The target is TrxA, a thiol-disulfide isomerase and thioredoxin from an uncultured Caudovirales phage.

Target sequence: MNMKILKFSASWCGPCKMLSMTIKGIEDQIPYPVEEIDIDVNTEMAQKYSIRGVPTMVLVDGDKEVKRKVGAMTTPELKQFLSI

Starting nanobody, numbered sequentially along the chain: QVQLQESGGGLVQAGGSLRLSCTVSGRISSTDSMGWFRQAAGKGREFVAAMIWGGSSPYHTDSVKGRFTISKDSAKNTMYLQMNSLKPEDTAVYYCAHSRDRAFRLDPDGYPNWGQGTQVTVSS

Folding the sequences together gives this model.
Amino acid sequence: MNMKILKFSASWCGPCKMLSMTIKGIEDQIPYPVEEIDIDVNTEMAQKYSIRGVPTMVLVDGDKEVKRKVGAMTTPELKQFLSI
Amino acid sequence: QVQLQESGGGLVQAGGSLRLSCTVSGRISSTDSMGWFRQAAGKGREFVAAMIWGGSSPYHTDSVKGRFTISKDSAKNTMYLQMNSLKPEDTAVYYCAHSRDRAFRLDPDGYPNWGQGTQVTVSS
């Protein structure tokens, strides 16, 4: 199992900061590493995953996308996304 | 459910300015996403600018950056698009759009609620 979360964000994005705070609030429960990807800096990754909104979280297993969610999440929504 | 009404379009000479308004009827939350799109004849809707209603940092597409400014008046439930240094290629029907996603959405599919549009025509 080579699971990780790609969190696509941007420095100008208020909802991205909200999601970061939600993630931090339960970081000890998150079973995967979270990689922050700024869509203005890493445009190649944003294009590869067809990112059309921020924040977007993509759960990947190696290079394979398992699922994604667009938008900031509440703690219950984040736990549901993570299956925890 | 919200309803959106654009106004302020018209005919303007290249180099001129125009201010569009989008009045929102219904409840709007600080986490709601608002956007401006435009559609030139024979083309799809193109992203212009977006903001989060309660946010401080709007986003503009590169072709309008420095010329267009999205803003709002929360007391009037109204979003604006100030368009300066207009060019003939800015000619389009301009739409405002609204979503309850807690996200900046950059494509039309992310917005379930749309205004009817206002025509902007820039003559050379």

All structures and binding outcomes here are computed, not measured.

## Step 1: position 102

With lysine in place of the binder's Arg102, in CDR3, the design underperforms the starting nanobody in silico. The arginine packs against the target's Ala72, hydrogen bonds to its backbone and forms a salt bridge with target Glu77. The lysine variant cannot be placed reliably on the target, which suggests that positive charge alone does not substitute for arginine's broad, flat tip. The starting design remains the parent.

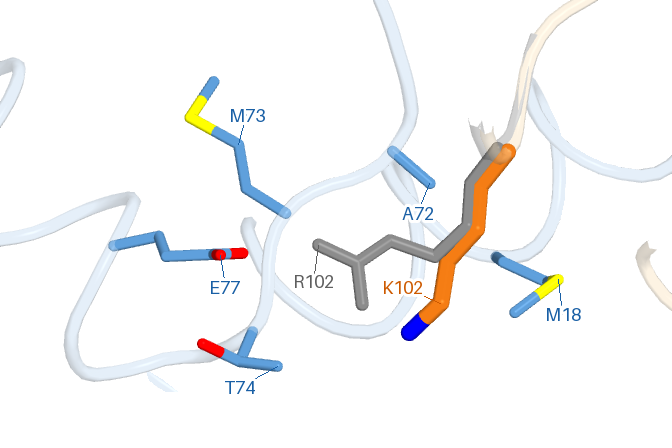
Lysine in place of Arg102 near target Met18, Ala72 and Glu77, with the old side chain gray, the new one orange and target residues blue. Here and below, any dashes link polar atoms that lie close in one sampled model; only those that persist from model to model count as bonds in the text.

## Step 2: positions 103 and 105

Serine in place of Ala103 and glutamine in place of Arg105 are together computed to be unfavorable. In the parent, Ala103 lightly brushes the target's Pro15, Val54, Pro55, Val70 and Gly71, while Arg105 rests on Val70. A hydroxyl may be poorly suited to such nonpolar surroundings, but the variant's pose is uncertain and either mutation could be responsible.

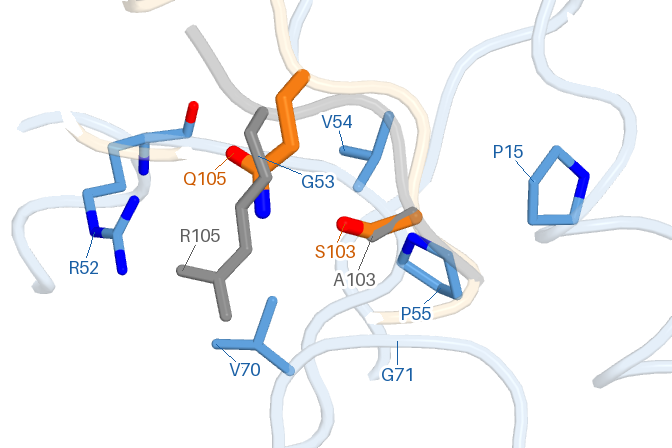
Serine in place of Ala103 and glutamine in place of Arg105, with target Pro15, Val54, Pro55 and Val70.

## Step 3: position 103

Tyrosine in place of Ala103 is predicted to bind much more weakly than the parent. No dependable binding arrangement emerges. Alanine's light contacts might look like room to fill, but several target residues surround it, and a large ring probably cannot enter without disturbing the loop.

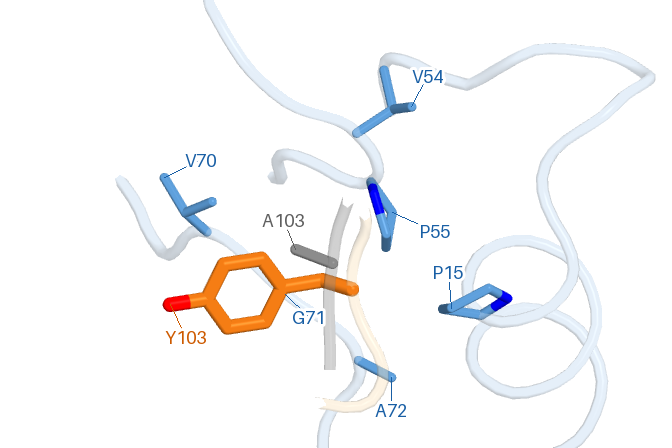
Tyrosine in place of Ala103, with target Pro15, Val54, Pro55 and Val70.

## Step 4: positions 58 and 102

This step puts threonine in place of Pro58, in CDR2, and tyrosine in place of Arg102, and it outperforms the parent by a wide margin in silico. Tyr102 gives up the salt bridge to target Glu77 but keeps the packing and backbone-to-backbone hydrogen bond with Ala72. It also reaches the target's Pro15 and Met18, nonpolar side chains well suited to an aromatic ring.

Position 58 makes no consistent target contact before or after, although the neighboring binder Ser57 gains a hydrogen bond to the backbone of target Gly14. Removing the proline may let CDR2 adjust, so the gain cannot be assigned to tyrosine alone. Both mutations go into the new parent.

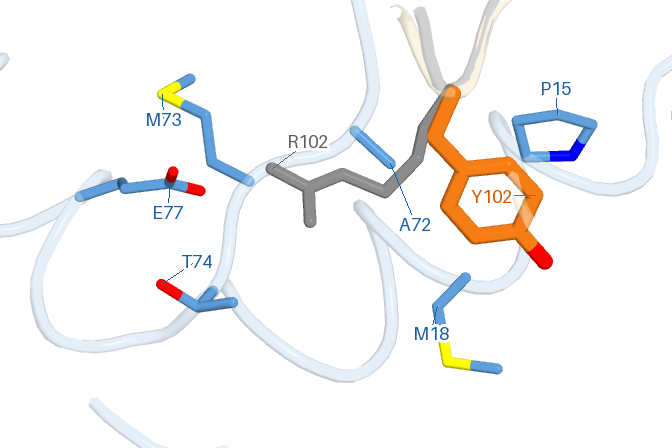
Tyrosine in place of Arg102, with target Pro15, Met18, Ala72 and Glu77.

## Step 5: position 102

Valine in place of Tyr102 is expected to reduce affinity sharply. The model no longer settles on a convincing complex. Valine is nonpolar but short and branched, and probably cannot span the target's Pro15, Met18 and Ala72 as the ring does. Tyr102 stays.

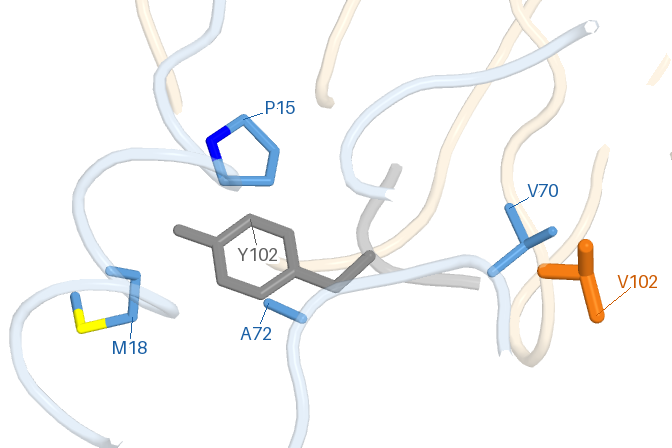
Valine in place of Tyr102, laid onto the parent's pose, with target Pro15, Met18 and Ala72.

## Step 6: position 104

With tryptophan in place of Phe104, the design is far inferior by the score. This CDR3 phenylalanine lies against the target's Trp12, Cys13 and Pro15, while its backbone pairs with that of Val54. The variant has no trustworthy pose to inspect, but a plausible reading is that the larger double ring overfills a site shaped closely around phenylalanine.

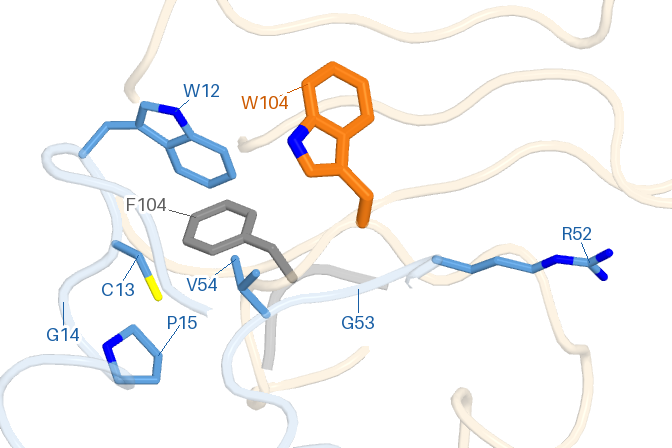
Tryptophan in place of Phe104, with target Trp12, Cys13, Pro15 and Val54.

## Step 7: positions 102 and 103

Combining arginine in place of Tyr102 with tyrosine in place of Ala103 is computed to be strongly unfavorable. The pair removes the ring from the target's Pro15 and Met18 and adds bulk beside Val54 and Pro55, leaving the binding mode unresolved. Moving the aromatic residue one position along does not seem to preserve its role.

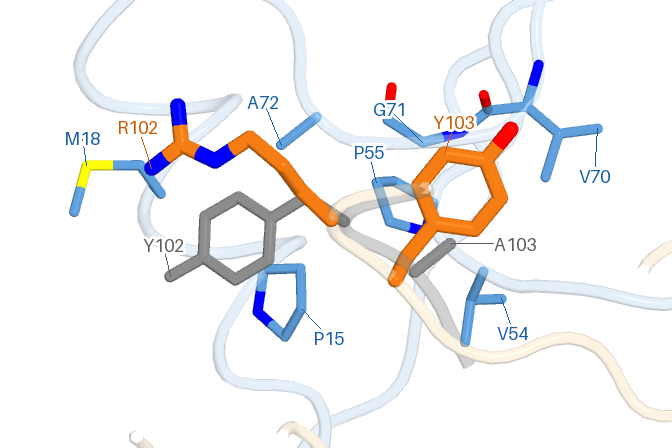
Arginine in place of Tyr102 and tyrosine in place of Ala103, laid onto the parent's pose, with target Pro15, Met18, Val54 and Pro55.

## Step 8: positions 52 and 104

A variant with tyrosine in place of Ile52, in CDR2, and leucine in place of Phe104 badly underperforms in silico. Both original binder residues pack on the target's Pro15, and without them the pose is unreliable. Leucine lacks a flat face to lay against target Trp12, and tyrosine may crowd Pro15, but their effects cannot be separated.

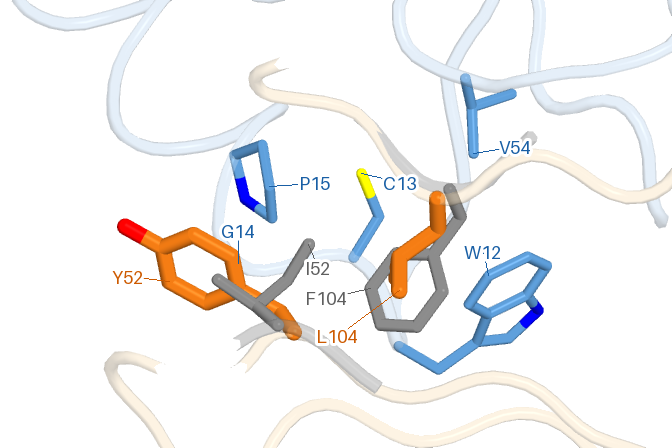
Tyrosine in place of Ile52 and leucine in place of Phe104, with target Trp12, Cys13 and Pro15.

## Step 9: position 107

Glycine in place of Asp107, in CDR3, is predicted to bind more weakly. The aspartate packs against the target's Arg52, whereas glycine only grazes it. Losing both that contact and a negative charge near the arginine could explain the result, and glycine may also loosen the loop. The parent keeps Asp107.

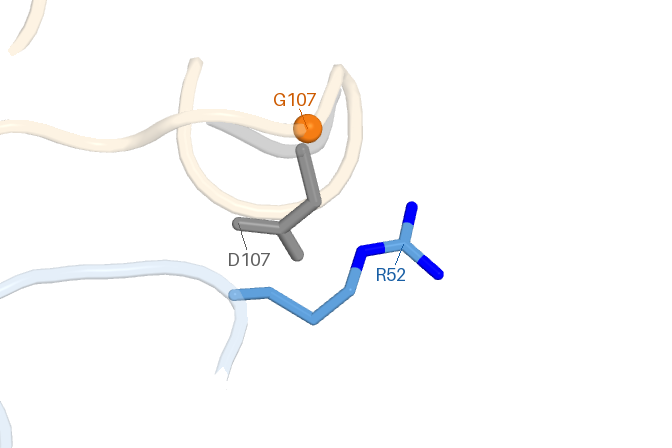
Glycine in place of Asp107, with target Arg52.

## Step 10: positions 59 and 102

Asparagine in place of Tyr59, in CDR2, together with histidine in place of Tyr102, is markedly inferior by the score. Asn59 still touches the target's Trp12, and His102 retains the contacts with Pro15, Met18 and Ala72, including the backbone hydrogen bond. The unchanged partners do not explain the drop, though smaller, more polar side chains may cover these surfaces less well.

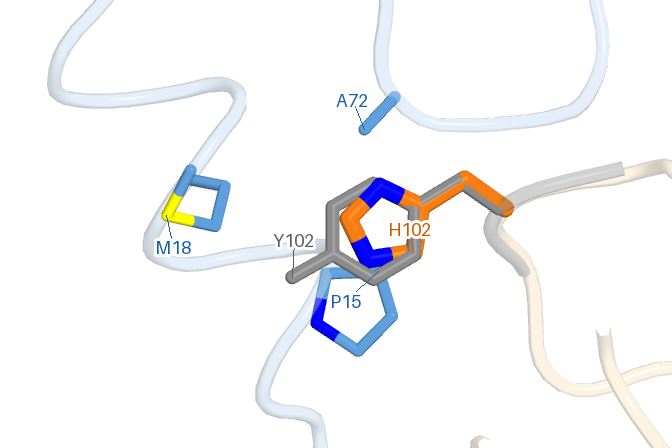
Histidine in place of Tyr102, with target Pro15, Met18 and Ala72.

## Step 11: position 57

Asparagine in place of Ser57 is expected to enhance affinity. In this comparison, both serine and asparagine hydrogen bond to the backbone of the target's Trp12 and Gly14, so no new partner accounts for the gain. The longer amide side chain may meet that exposed backbone with better geometry. Asn57 is carried forward.

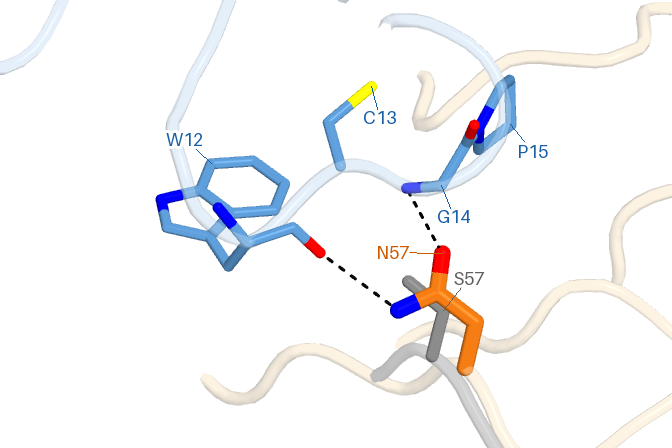
Asparagine in place of Ser57, with target Trp12, Cys13 and Gly14.

## Step 12: positions 105 and 107

With histidine in place of Arg105 and glutamate in place of Asp107, the design is predicted to bind more tightly. His105 packs on the target's Val70 and Glu107 on its Arg52, just as their predecessors do. What is new is a salt bridge from the binder's unchanged Asp109 to Arg52.

The pair may reposition this part of CDR3, and removing a positive charge could make the loop more welcoming to the target's arginine. Neither mutation is tested alone, and both join the parent.

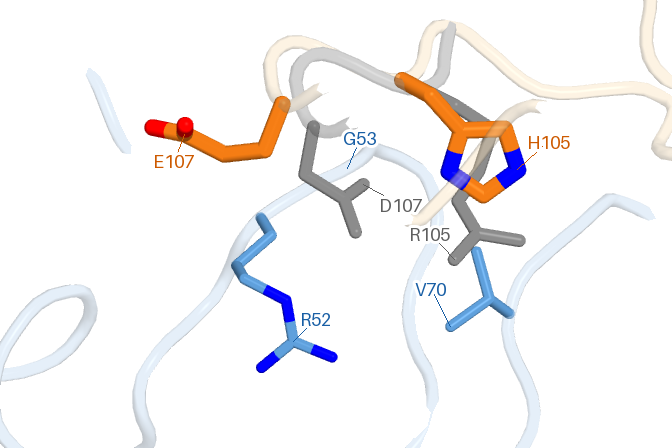
Histidine in place of Arg105 and glutamate in place of Asp107, with target Arg52 and Val70.

## Step 13: positions 57 and 107

Serine in place of Asn57 and proline in place of Glu107 are computed to be highly unfavorable as a pair. Ser57 bonds to the backbone of target Gly14 but misses Trp12. Pro107 still lies against target Arg52, yet it carries no charge and restricts the backbone of CDR3. Both changes may contribute.

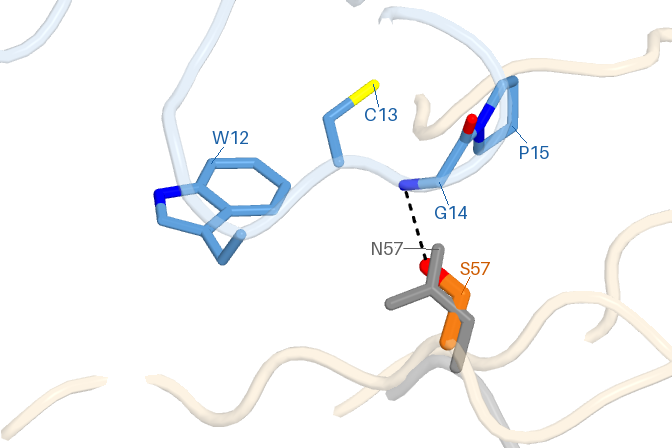
Serine in place of Asn57, with target Trp12 and Gly14.

## Step 14: positions 102 and 109

The design with asparagine in place of Tyr102 and glutamine in place of Asp109 underperforms the parent heavily in silico. Asn102 keeps its contacts with the target's Pro15 and Ala72 but falls short of Met18. Neutral Gln109 loses the salt bridge and scarcely reaches target Arg52, while binder His105 comes away from Val70. Nonpolar packing and charge pairing thus appear to suffer together.

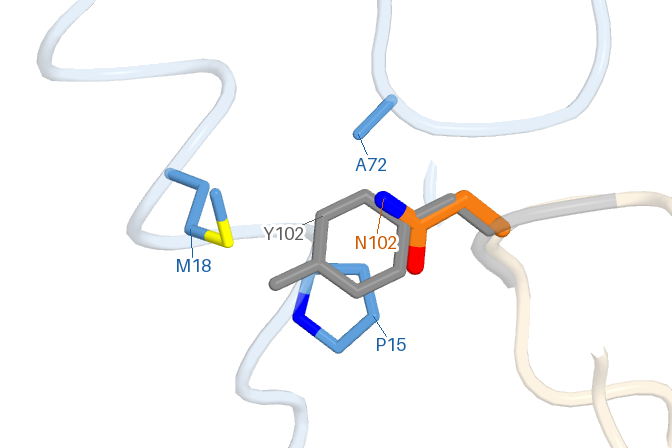
Asparagine in place of Tyr102, with target Pro15, Met18 and Ala72.

## Step 15: positions 57 and 103

Serine in place of Asn57, this time with tyrosine in place of Ala103, is expected to reduce affinity greatly. Ser57 keeps the hydrogen bonds to target Trp12 and Gly14. Tyr103 packs on the target's Gly53, Val54, Pro55, Val70 and Gly71 and hydrogen bonds to the Gly53 backbone. Binder Leu106 also gains contact with Gly53, but His105 loses Val70.

Added contacts need not mean a better fit. The ring may be accommodated at a cost to the rest of the loop, consistent with step 3, although the return to serine probably costs something too.

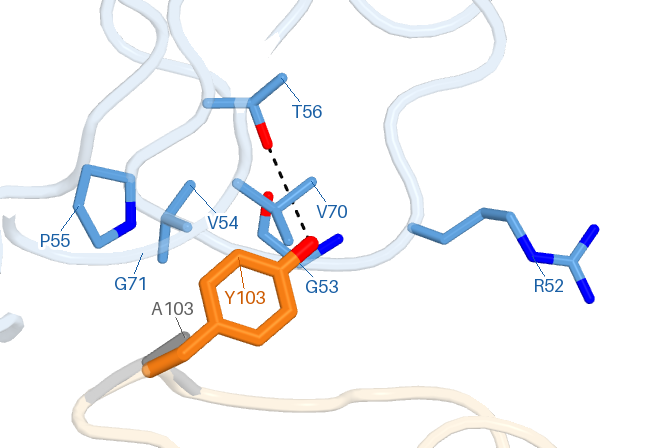
Tyrosine in place of Ala103, with target Gly53, Val54, Pro55 and Val70.

## Step 16: position 102

On its own, asparagine in place of Tyr102 is inferior by the score. The backbone hydrogen bond to target Ala72 survives, but contact with Met18 is lost, and binder His105 again leaves Val70. This points to a role for the tyrosine ring beyond anything the backbone provides. The decline is smaller than in step 14, suggesting that Asp109 also contributes.

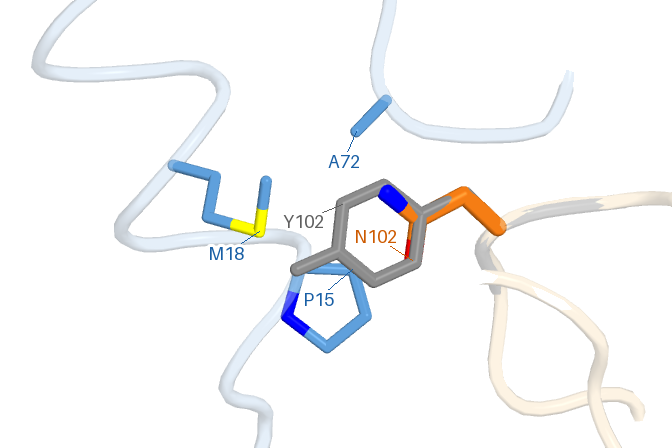
Asparagine in place of Tyr102, with target Pro15, Met18 and Ala72.

## Step 17: positions 57 and 102

With glycine in place of Asn57 and histidine in place of Tyr102, the nanobody is predicted to bind far more weakly. Gly57 has no side chain to reach the backbone of target Trp12 and Gly14, and makes no lasting contact. His102 again touches the same target residues as tyrosine. The missing hydrogen bonds are the visible loss, but histidine appears in step 10 as well and may share responsibility.

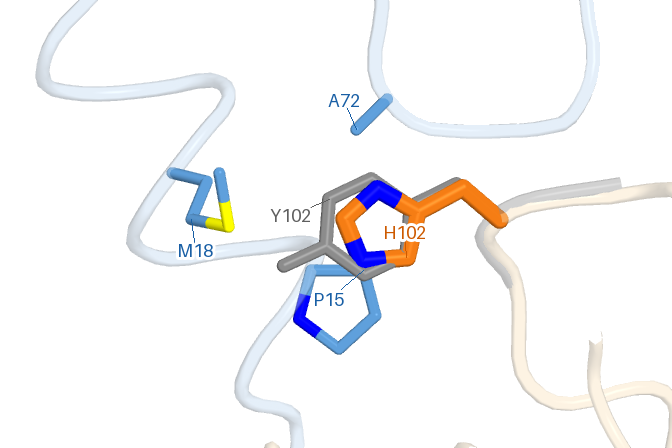
Histidine in place of Tyr102, with target Pro15, Met18 and Ala72.

## Step 18: positions 52 and 58

Tryptophan in place of Ile52 plus leucine in place of Thr58 is computed to be very unfavorable. Trp52 spreads beyond the target's Pro15 onto Gly14 and Met18, and binder Asn57 gains packing on Gly14. Meanwhile, Tyr102 loses target Pro15 and His105 loses Val70. Position 58 only skims target Trp12 with either residue. The large ring may compete with Tyr102 for the same surface, though an effect of leucine cannot be excluded.

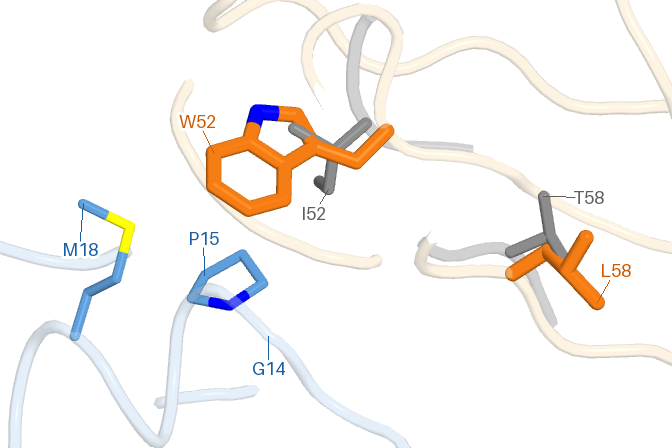
Tryptophan in place of Ile52 and leucine in place of Thr58, with target Gly14, Pro15 and Met18.

## What the target wants from a binder

The best design is the one from step 12, carrying Asn57, Thr58, Tyr102, His105 and Glu107. It far outperforms the starting nanobody in silico, and its interface is modelled with confidence.

Final sequence: QVQLQESGGGLVQAGGSLRLSCTVSGRISSTDSMGWFRQAAGKGREFVAAMIWGGSNTYHTDSVKGRFTISKDSAKNTMYLQMNSLKPEDTAVYYCAHSRDYAFHLEPDGYPNWGQGTQVTVSS

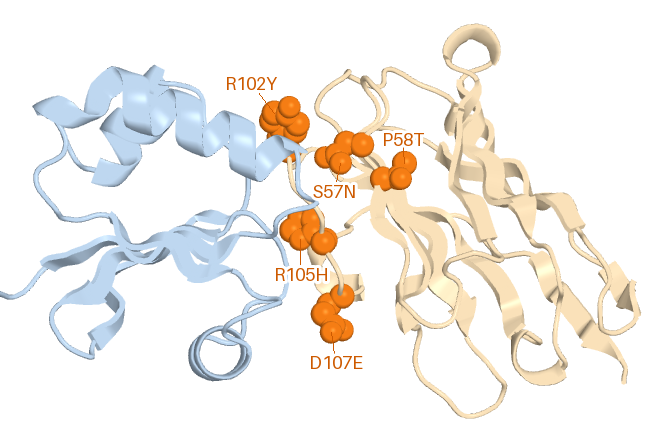
The whole final complex, with the target pale blue, the binder pale orange and side chains that differ from the start as orange spheres.

The predictions favor a binder that covers the target's nonpolar surface with well-sized rings: Tyr102 across Pro15, Met18 and Ala72, and Phe104 against Trp12, Cys13 and Pro15. Between them, position 103 does best as a small alanine. Backbone hydrogen bonds from binder positions 102, 104 and 106 to target Ala72, Val54 and Arg52, respectively, anchor CDR3, while His105 rests on target Val70 and Leu106 on Trp12.

In CDR2, the models favor asparagine at 57 to bond with the backbone of target Trp12 and Gly14, supported by Ile52 on Pro15 and Tyr59 on Trp12. Around the target's Arg52 they favor acidic side chains, with Glu107 packing against it and Asp109 forming the salt bridge.

They disfavor short side chains at 102, extra bulk at 103 or 104, and glycine at 107. Large rings at 52 and loss of the acid at 109 also look best avoided, although that evidence comes only from paired mutations.